# Nanobody variants against a Gluconobacter GH32 C-terminal domain-containing protein

Target: MAWKLPDSVADCTDFADAVLELQLIIGPDGDVAVLTVAATEDGMFGTEILYDPTRRELVVDRSRSGVLVPDTTFTTRHVAPLSPQDGVVRLRVIVDRSSVEIFAADGLVRMTEVVFPPPHATTVTLGSYAGSACFRSVKARWFR

Starting nanobody, numbered sequentially along the chain: EVQLVESGGGLVQAGGSLRLSCVASGIIIEDYPMAWYRQPPGNERDWVATIKYDMTFYADSVKGRFTVSRDNAKNTLYLQMNSLEPEDTATYYCWDRDNNIWGQGTLVTVSS

A model of the two together, with the target as the first chain:
Amino acid sequence: MAWKLPDSVADCTDFADAVLELQLIIGPDGDVAVLTVAATEDGMFGTEILYDPTRRELVVDRSRSGVLVPDTTFTTRHVAPLSPQDGVVRLRVIVDRSSVEIFAADGLVRMTEVVFPPPHATTVTLGSYAGSACFRSVKARWFR
Amino acid sequence: EVQLVESGGGLVQAGGSLRLSCVASGIIIEDYPMAWYRQPPGNERDWVATIKYDMTFYADSVKGRFTVSRDNAKNTLYLQMNSLEPEDTATYYCWDRDNNIWGQGTLVTVSS
């Protein structure tokens, strides 16, 4: 079972050069939460941001983001420890044309990935490994 | 070696239903993004549906009529096709995006 934000993302697809900021609050229970950004509507490309509540890990996986530049081919999956704060995980995610930046734990956890998404890959989707992740809050805004 | 084998195609009258299967070997499909594509006669392959984790995605032309699913115990991907139309006539392929592996295809013919 999957969540998708097609109307807000679709409303902004006319601004392919715009920067997207997401602010998310993820509950600490359930299976692995999966946020996909800079994604295609067919679900085949995107940059995945995962939170594993059992391992208490934040993962960014760009292996399916698009064409990878050779200087980034040694690592497509980056992992950072991240425990819940006040019983939740708070993420701020900044998506522009060629990068994804993730901030968690009030900026103590930062991850930056260079990505090369296909043209018009502006979809954002929310899902989980087996449908039990909880996205308590999702806020999006666009910048030019 | 990764292999994908489609089956379940055939001739069906418009308004009918078919279920296609894609049996995978050499991978465990539970975690992999898997897709169905179709190639109408004389045309390019078109995307039909994708399953990734608990998420499913559909082309507009099949939304509400087709359902993609998988049975992890059988390592099998399914496409349930209802309310079939002549325009659905095509060879249907499953695709493993990560390994870039296609099956051999199964032909679906929808007669009016």

All structures and binding effects described here are computed, not measured.

## Y to N at position 53

Binder Y53, in CDR2, packs against target V34, E48 and Y129 and hydrogen-bonds to E48. With N in its place, predicted affinity falls sharply, and the model cannot place the nanobody reliably. A short amide probably cannot cover the surface that the ring spans.

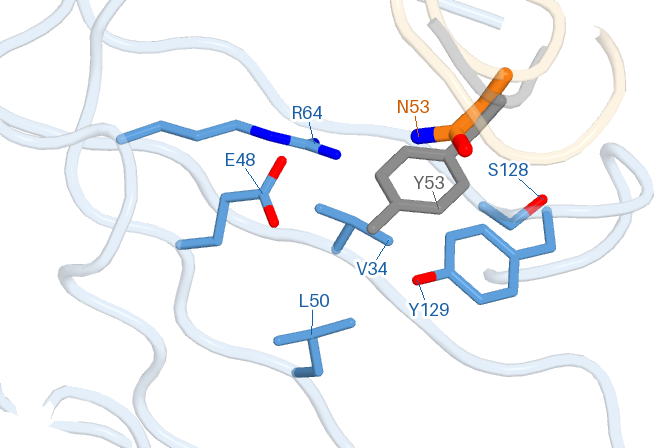
Y to N at binder position 53 near target V34, E48 and Y129, with the old side chain gray, the new one orange and target residues blue. Here and below, any dashes link polar atoms that lie close in one sampled model; the discussion ignores those that don't recur across predictions.

## I to N at position 28, K to Y at 52, D to Y at 98

Binder I28 has no consistent target contact, while K52 and D98 form salt bridges with target E48 and R64, respectively. This variant is predicted to be severely damaging and has no dependable binding mode. Losing the charge pairs is a plausible cause, though the mutations cannot be judged separately.

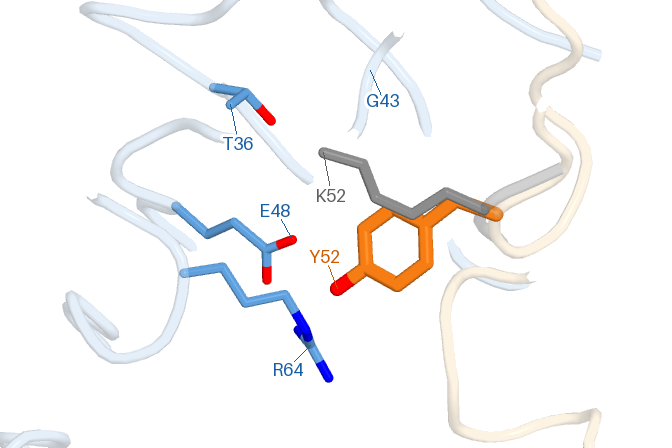
K to Y at binder position 52, overlaid on the baseline pose near target E48 and R64.

## Y to K at position 53

K replaces the binder ring that contacts target V34, E48 and Y129. The modelled interface deteriorates. K53 keeps only the Y129 contact and forms no salt bridge with E48. The nanobody shifts, gaining contacts with target E41, D42 and M44 but losing the hydrogen bonds between its D54 and target S128. The ring may therefore help position CDR2.

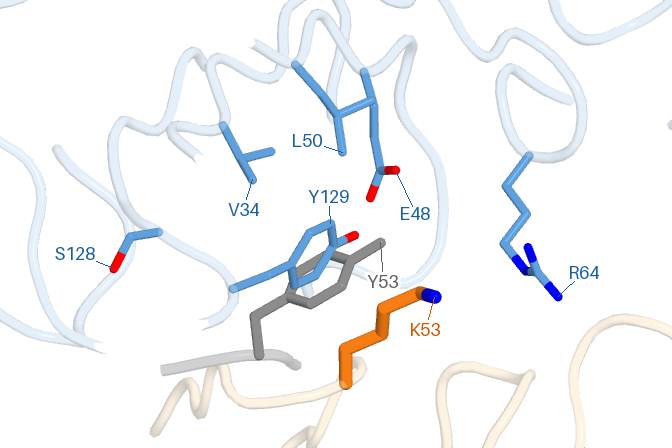
Y to K at binder position 53, beside target V34, E48 and Y129.

## D to T at position 54

Binder D54 hydrogen-bonds to the backbone and side chain of target S128 and rests against G131. T is predicted to be tolerated, with no clear gain, so the baseline stays. The S128 bonds persist, packing moves from G131 to A130, and binder M55 reaches target V34. A negative charge appears unnecessary here.

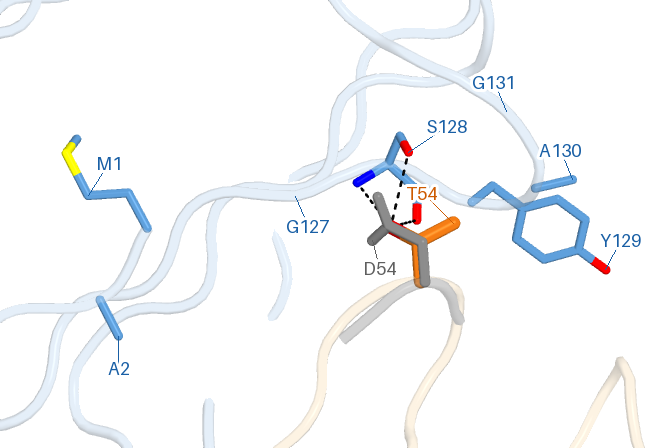
D to T at binder position 54, beside target S128, A130 and G131.

## D to W at position 31, P to D at 33, A to K at 35

In CDR1, D31 grazes target R64, P33 packs against it, and A35 contacts target M44. Predicted affinity decreases steeply, leaving the docking uncertain. A long, charged K may fit poorly against the nonpolar M44, but either accompanying mutation could also be responsible.

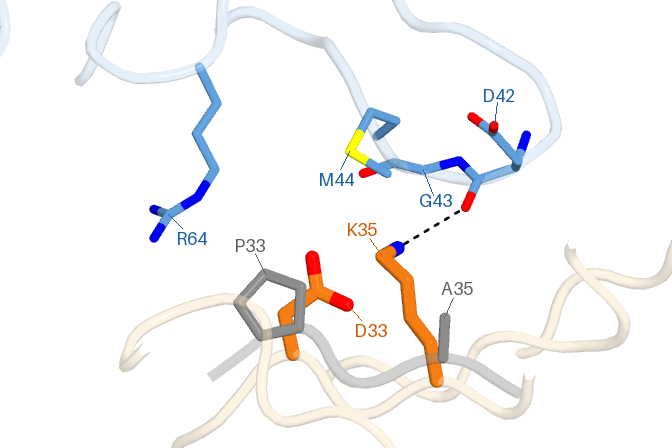
P to D at binder position 33 and A to K at 35, near target M44 and R64.

## K to R at position 52, R to N at 97

Binder K52 pairs with target E48. R97, in CDR3, packs against target M44 and F45 and hydrogen-bonds to the M44 backbone. Predicted affinity rises, and this variant becomes the baseline.

R52 keeps the salt bridge despite lying near the like-charged target R64, while N97 retains only the M44 packing. The broader charged group of R may suit E48, but the contacts neither explain the gain nor assign it to one mutation.

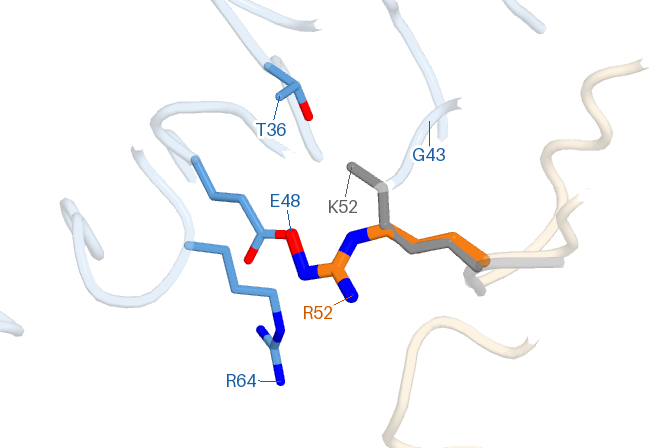
K to R at binder position 52, near target E48 and R64.

## T to L at position 50, D to H at 98

Binder T50 hydrogen-bonds to the backbone of target D42 and packs against G43 and M44, while binder D98 pairs with target R64. The combination is predicted to be very harmful, and no trustworthy pose emerges. L lacks a hydroxyl and H lacks a negative charge, so either lost interaction could matter.

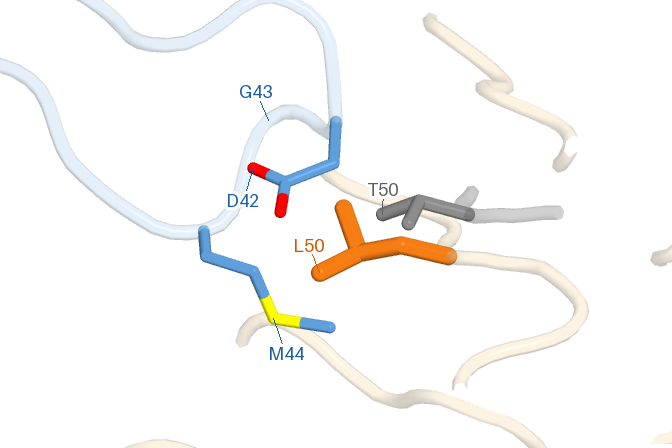
T to L at binder position 50, beside target D42, G43 and M44.

## N to Q at position 97

Binder N97 rests against target M44. Lengthening it to Q is predicted to be harmless but no better, and N stays in the baseline. Q97 keeps the packing and adds a hydrogen bond to the M44 backbone. That bond seems to contribute little, consistent with its loss in the earlier R to N mutation.

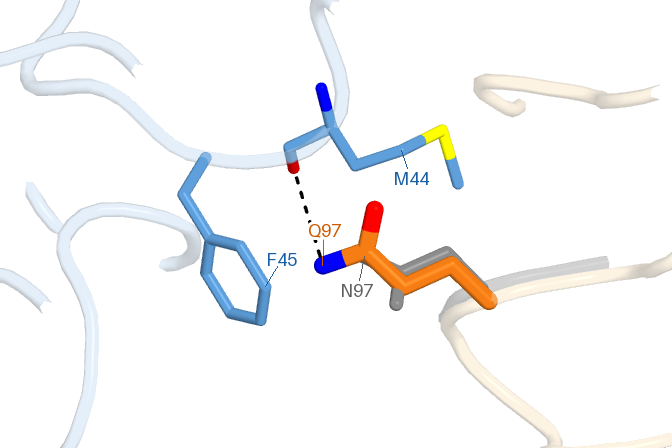
N to Q at binder position 97, near target M44 and F45.

## Y to D at position 32, T to I at 50, D to S at 98

Binder Y32 only brushes target R64, D98 forms a salt bridge with it, and T50 bonds to the target D42 backbone. Predicted affinity falls heavily, and the binding mode is unresolved. I retains the branched shape of T without its hydroxyl, and S cannot supply a charge pair. Both losses are suspects, as is the change at 32.

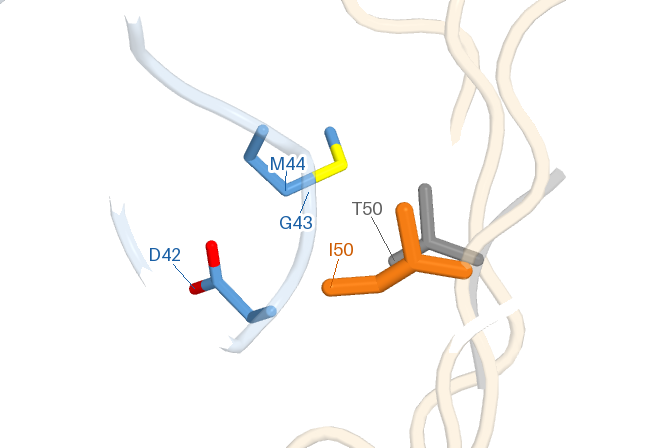
T to I at binder position 50, overlaid on the baseline pose near target D42, G43 and M44.

## P to L at position 33

Binder P33 packs against target R64. The mutation to L is predicted to be advantageous and is carried forward. L33 contacts both R64 and M44, probably because its longer nonpolar side chain can bridge them. Binder Y37 also meets M44 as A35 and N97 lose touch with it, and binder M55 gains target V34. Some of the benefit may come from this repacking.

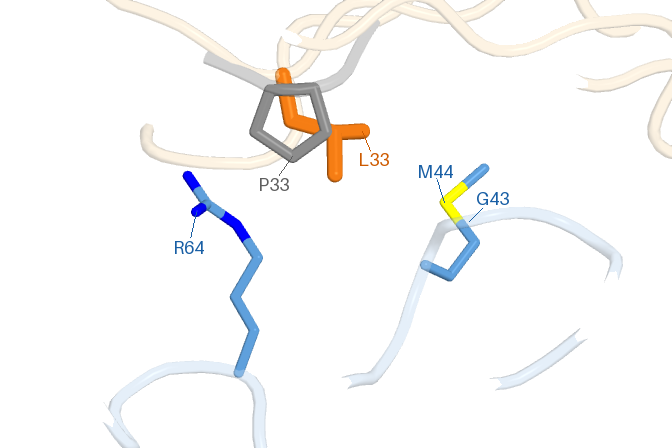
P to L at binder position 33, near target M44 and R64.

## Y to V at position 53, F to Y at 57

In this baseline, binder Y53 packs against target V34 and Y129, and binder F57 lies against target D42, G43 and T125. The modelled interface deteriorates drastically, with no credible pose. Losing the ring at 53 would fit the earlier results there, although the added hydroxyl at 57 may also interfere.

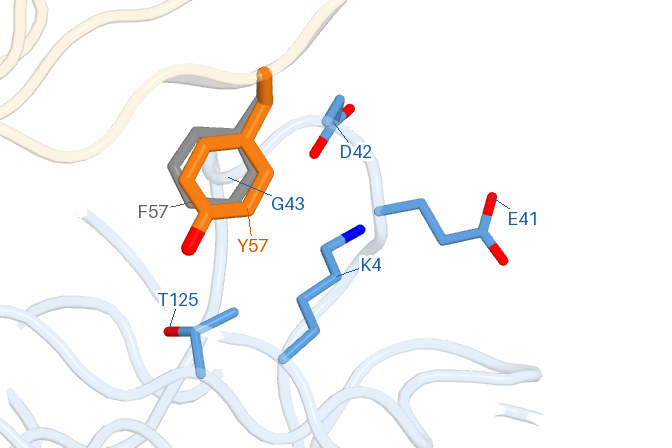
F to Y at binder position 57, overlaid on the baseline pose near target D42, G43 and T125.

## T to S at position 50, F to E at 57

Binder T50 bonds to the backbone of target D42, and F57 covers D42, G43 and T125. Predicted affinity decreases greatly, and the nanobody's placement becomes unreliable. Since S keeps a hydroxyl, E is the likelier culprit: it removes the ring and would bring a negative charge near target D42. This variant cannot establish that.

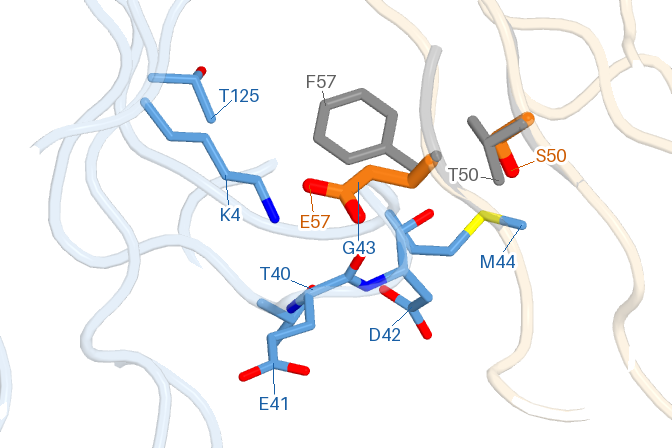
T to S at binder position 50 and F to E at 57, overlaid on the baseline pose near target D42 and T125.

## T to V at position 50

V replaces only the hydroxyl of binder T50, the partner of the target D42 backbone, with a methyl group. This is predicted to be highly damaging, and the model finds no convincing complex. Because the two residues are nearly the same shape, the result points to the hydrogen bond itself. It may also help explain the variants carrying L or I here.

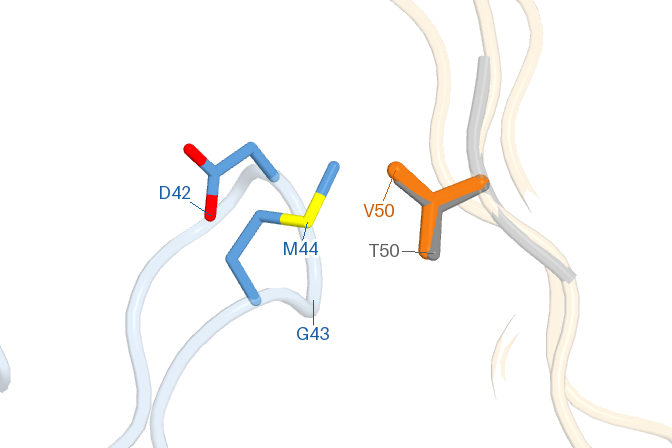
T to V at binder position 50, overlaid on the baseline pose near target D42, G43 and M44.

## Y to M at position 53, M to T at 55

Binder Y53 contacts target V34 and Y129, while binder M55 contacts target A2, V34 and G127. Predicted affinity falls steeply, without a well-defined pose. Exchanging a flat ring for a flexible chain while shortening its neighbor probably thins the packing around V34, though each mutation's share is unknown.

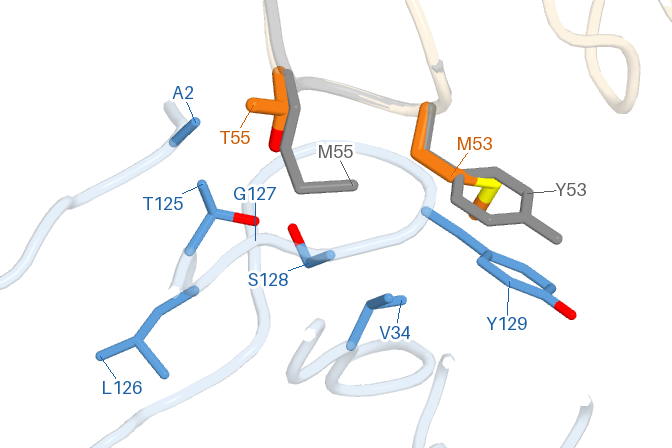
Y to M at binder position 53 and M to T at 55, overlaid on the baseline pose near target V34, G127 and Y129.

## I to T at position 28, E to S at 30, D to N at 54

Binder I28 and E30 make no lasting target contact. D54 packs against target G127, S128 and G131, and hydrogen-bonds to S128 and the M1 backbone. The modelled interface improves, making this variant the baseline.

T28 and S30 remain out of contact. N54 keeps the packing and the bonds to the S128 backbone, but loses those to M1 and the S128 side chain. Shedding negative charge may help against a site containing E41, D42 and E48, but the contacts do not show which mutation matters.

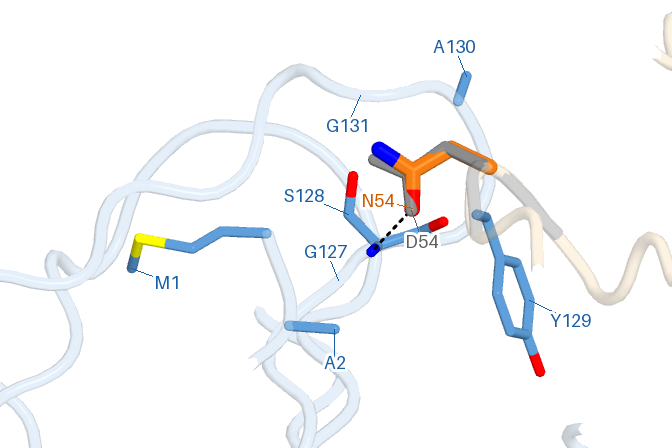
D to N at binder position 54, near target G127, S128 and G131.

## T to S at position 50, Y to F at 53, N to R at 54

Binder T50 bonds to the target D42 backbone, Y53 packs against target V34 and Y129, and N54 bonds to the target S128 backbone. Together the mutations are predicted to be harmful.

S50 and F53 preserve their predecessors' contacts. R54 keeps the backbone-to-backbone bond with S128, but its other bonding and packing shift toward target A130, away from G127. Binder L33 and N97 gain contacts with target G43 and M44, respectively. The long R may fit this turn poorly, though subtler costs at 50 or 53 remain possible.

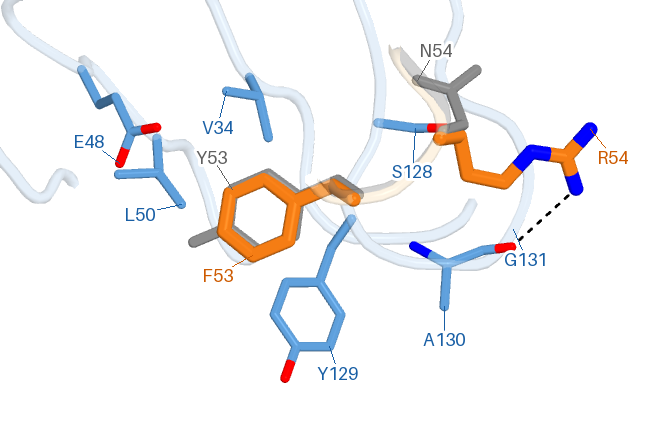
Y to F at binder position 53 and N to R at 54, near target V34, S128, Y129 and A130.

## R to E at position 52, F to Q at 57, W to L at 95

Binder R52 pairs with target E48, F57 covers target D42, G43 and T125, and W95 packs against target M44. Predicted affinity decreases dramatically, and no pose can be trusted. E52 would be expected to repel E48, and the other mutations remove aromatic surfaces, so several causes are plausible.

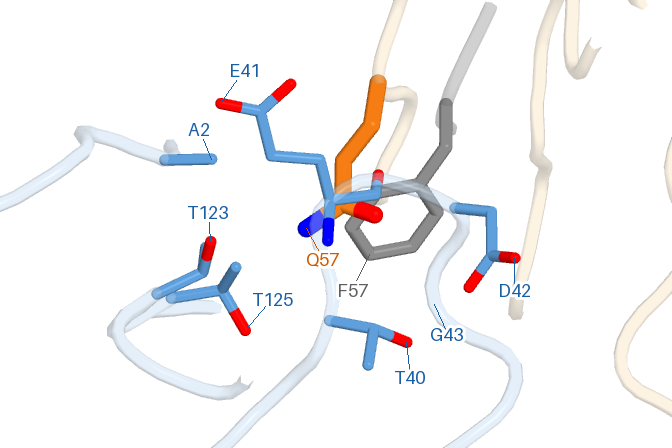
F to Q at binder position 57, near target D42, G43 and T125.

## T to H at position 50, W to V at 95

Binder T50 bonds to the target D42 backbone, and W95 rests against target M44. This variant is predicted to be strongly damaging. H50 keeps the hydrogen bond and touches M44, and binder Y53 gains a bond to target E48. However, V95 has no stable target contact, and binder Y37 also loses M44. Reduced aromatic packing around M44 is a likely cause, although the bulk of H50 may contribute.

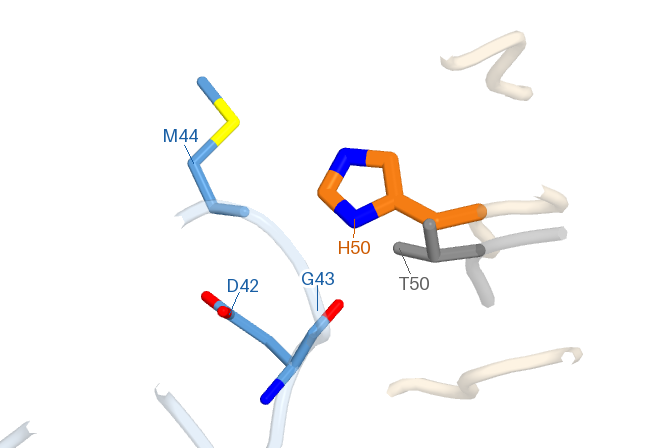
T to H at binder position 50, beside target D42, G43 and M44.

## What the predictions favor

The best design is: EVQLVESGGGLVQAGGSLRLSCVASGITISDYLMAWYRQPPGNERDWVATIRYNMTFYADSVKGRFTVSRDNAKNTLYLQMNSLEPEDTATYYCWDNDNNIWGQGTLVTVSS

It carries T28, S30, L33, R52, N54 and N97. Its predicted affinity is far above that of the starting nanobody, and its interface is modelled with confidence.

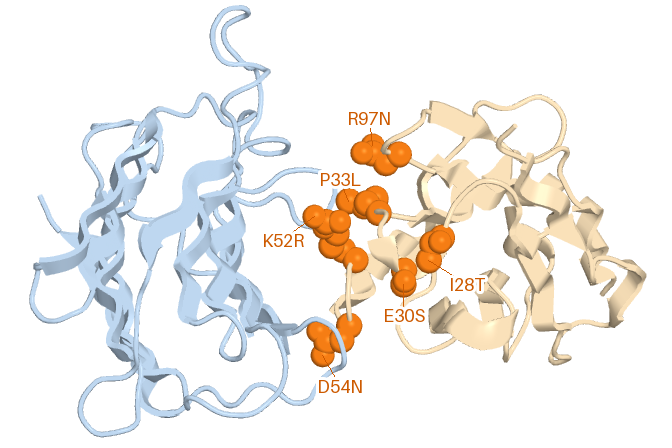
The final complex, with the target pale blue, the binder pale orange and side chains that differ from the start as orange spheres.

The predictions favor an interface centered on CDR2. Binder position 50 appears to need a small hydrogen-bond donor for the target D42 backbone, with T the best-supported choice. Position 53 favors an aromatic ring against target V34 and Y129. Position 54 suits a compact polar residue, such as N, D or T, bonding to the target S128 backbone. Binder M55 on target G127, and F57 on D42, G43 and T125, are worth keeping, although neither is mutated alone.

Around target M44, the model favors nonpolar packing from binder L33, Y37 and W95, with L33 the only mutation shown to be predicted helpful by itself. Framework W47 packs against target D42. Complementary charges also seem worth preserving: binder R52 opposite target E48, and binder D98 opposite target R64. Position 97 accepts either N or Q.

The predictions argue most directly against a purely nonpolar side chain at 50 and a non-aromatic one at 53. Combined mutations also caution against breaking the salt bridges, replacing F57, shrinking W95 or placing a long charged residue at 54. An added hydrogen bond does not by itself ensure higher predicted affinity.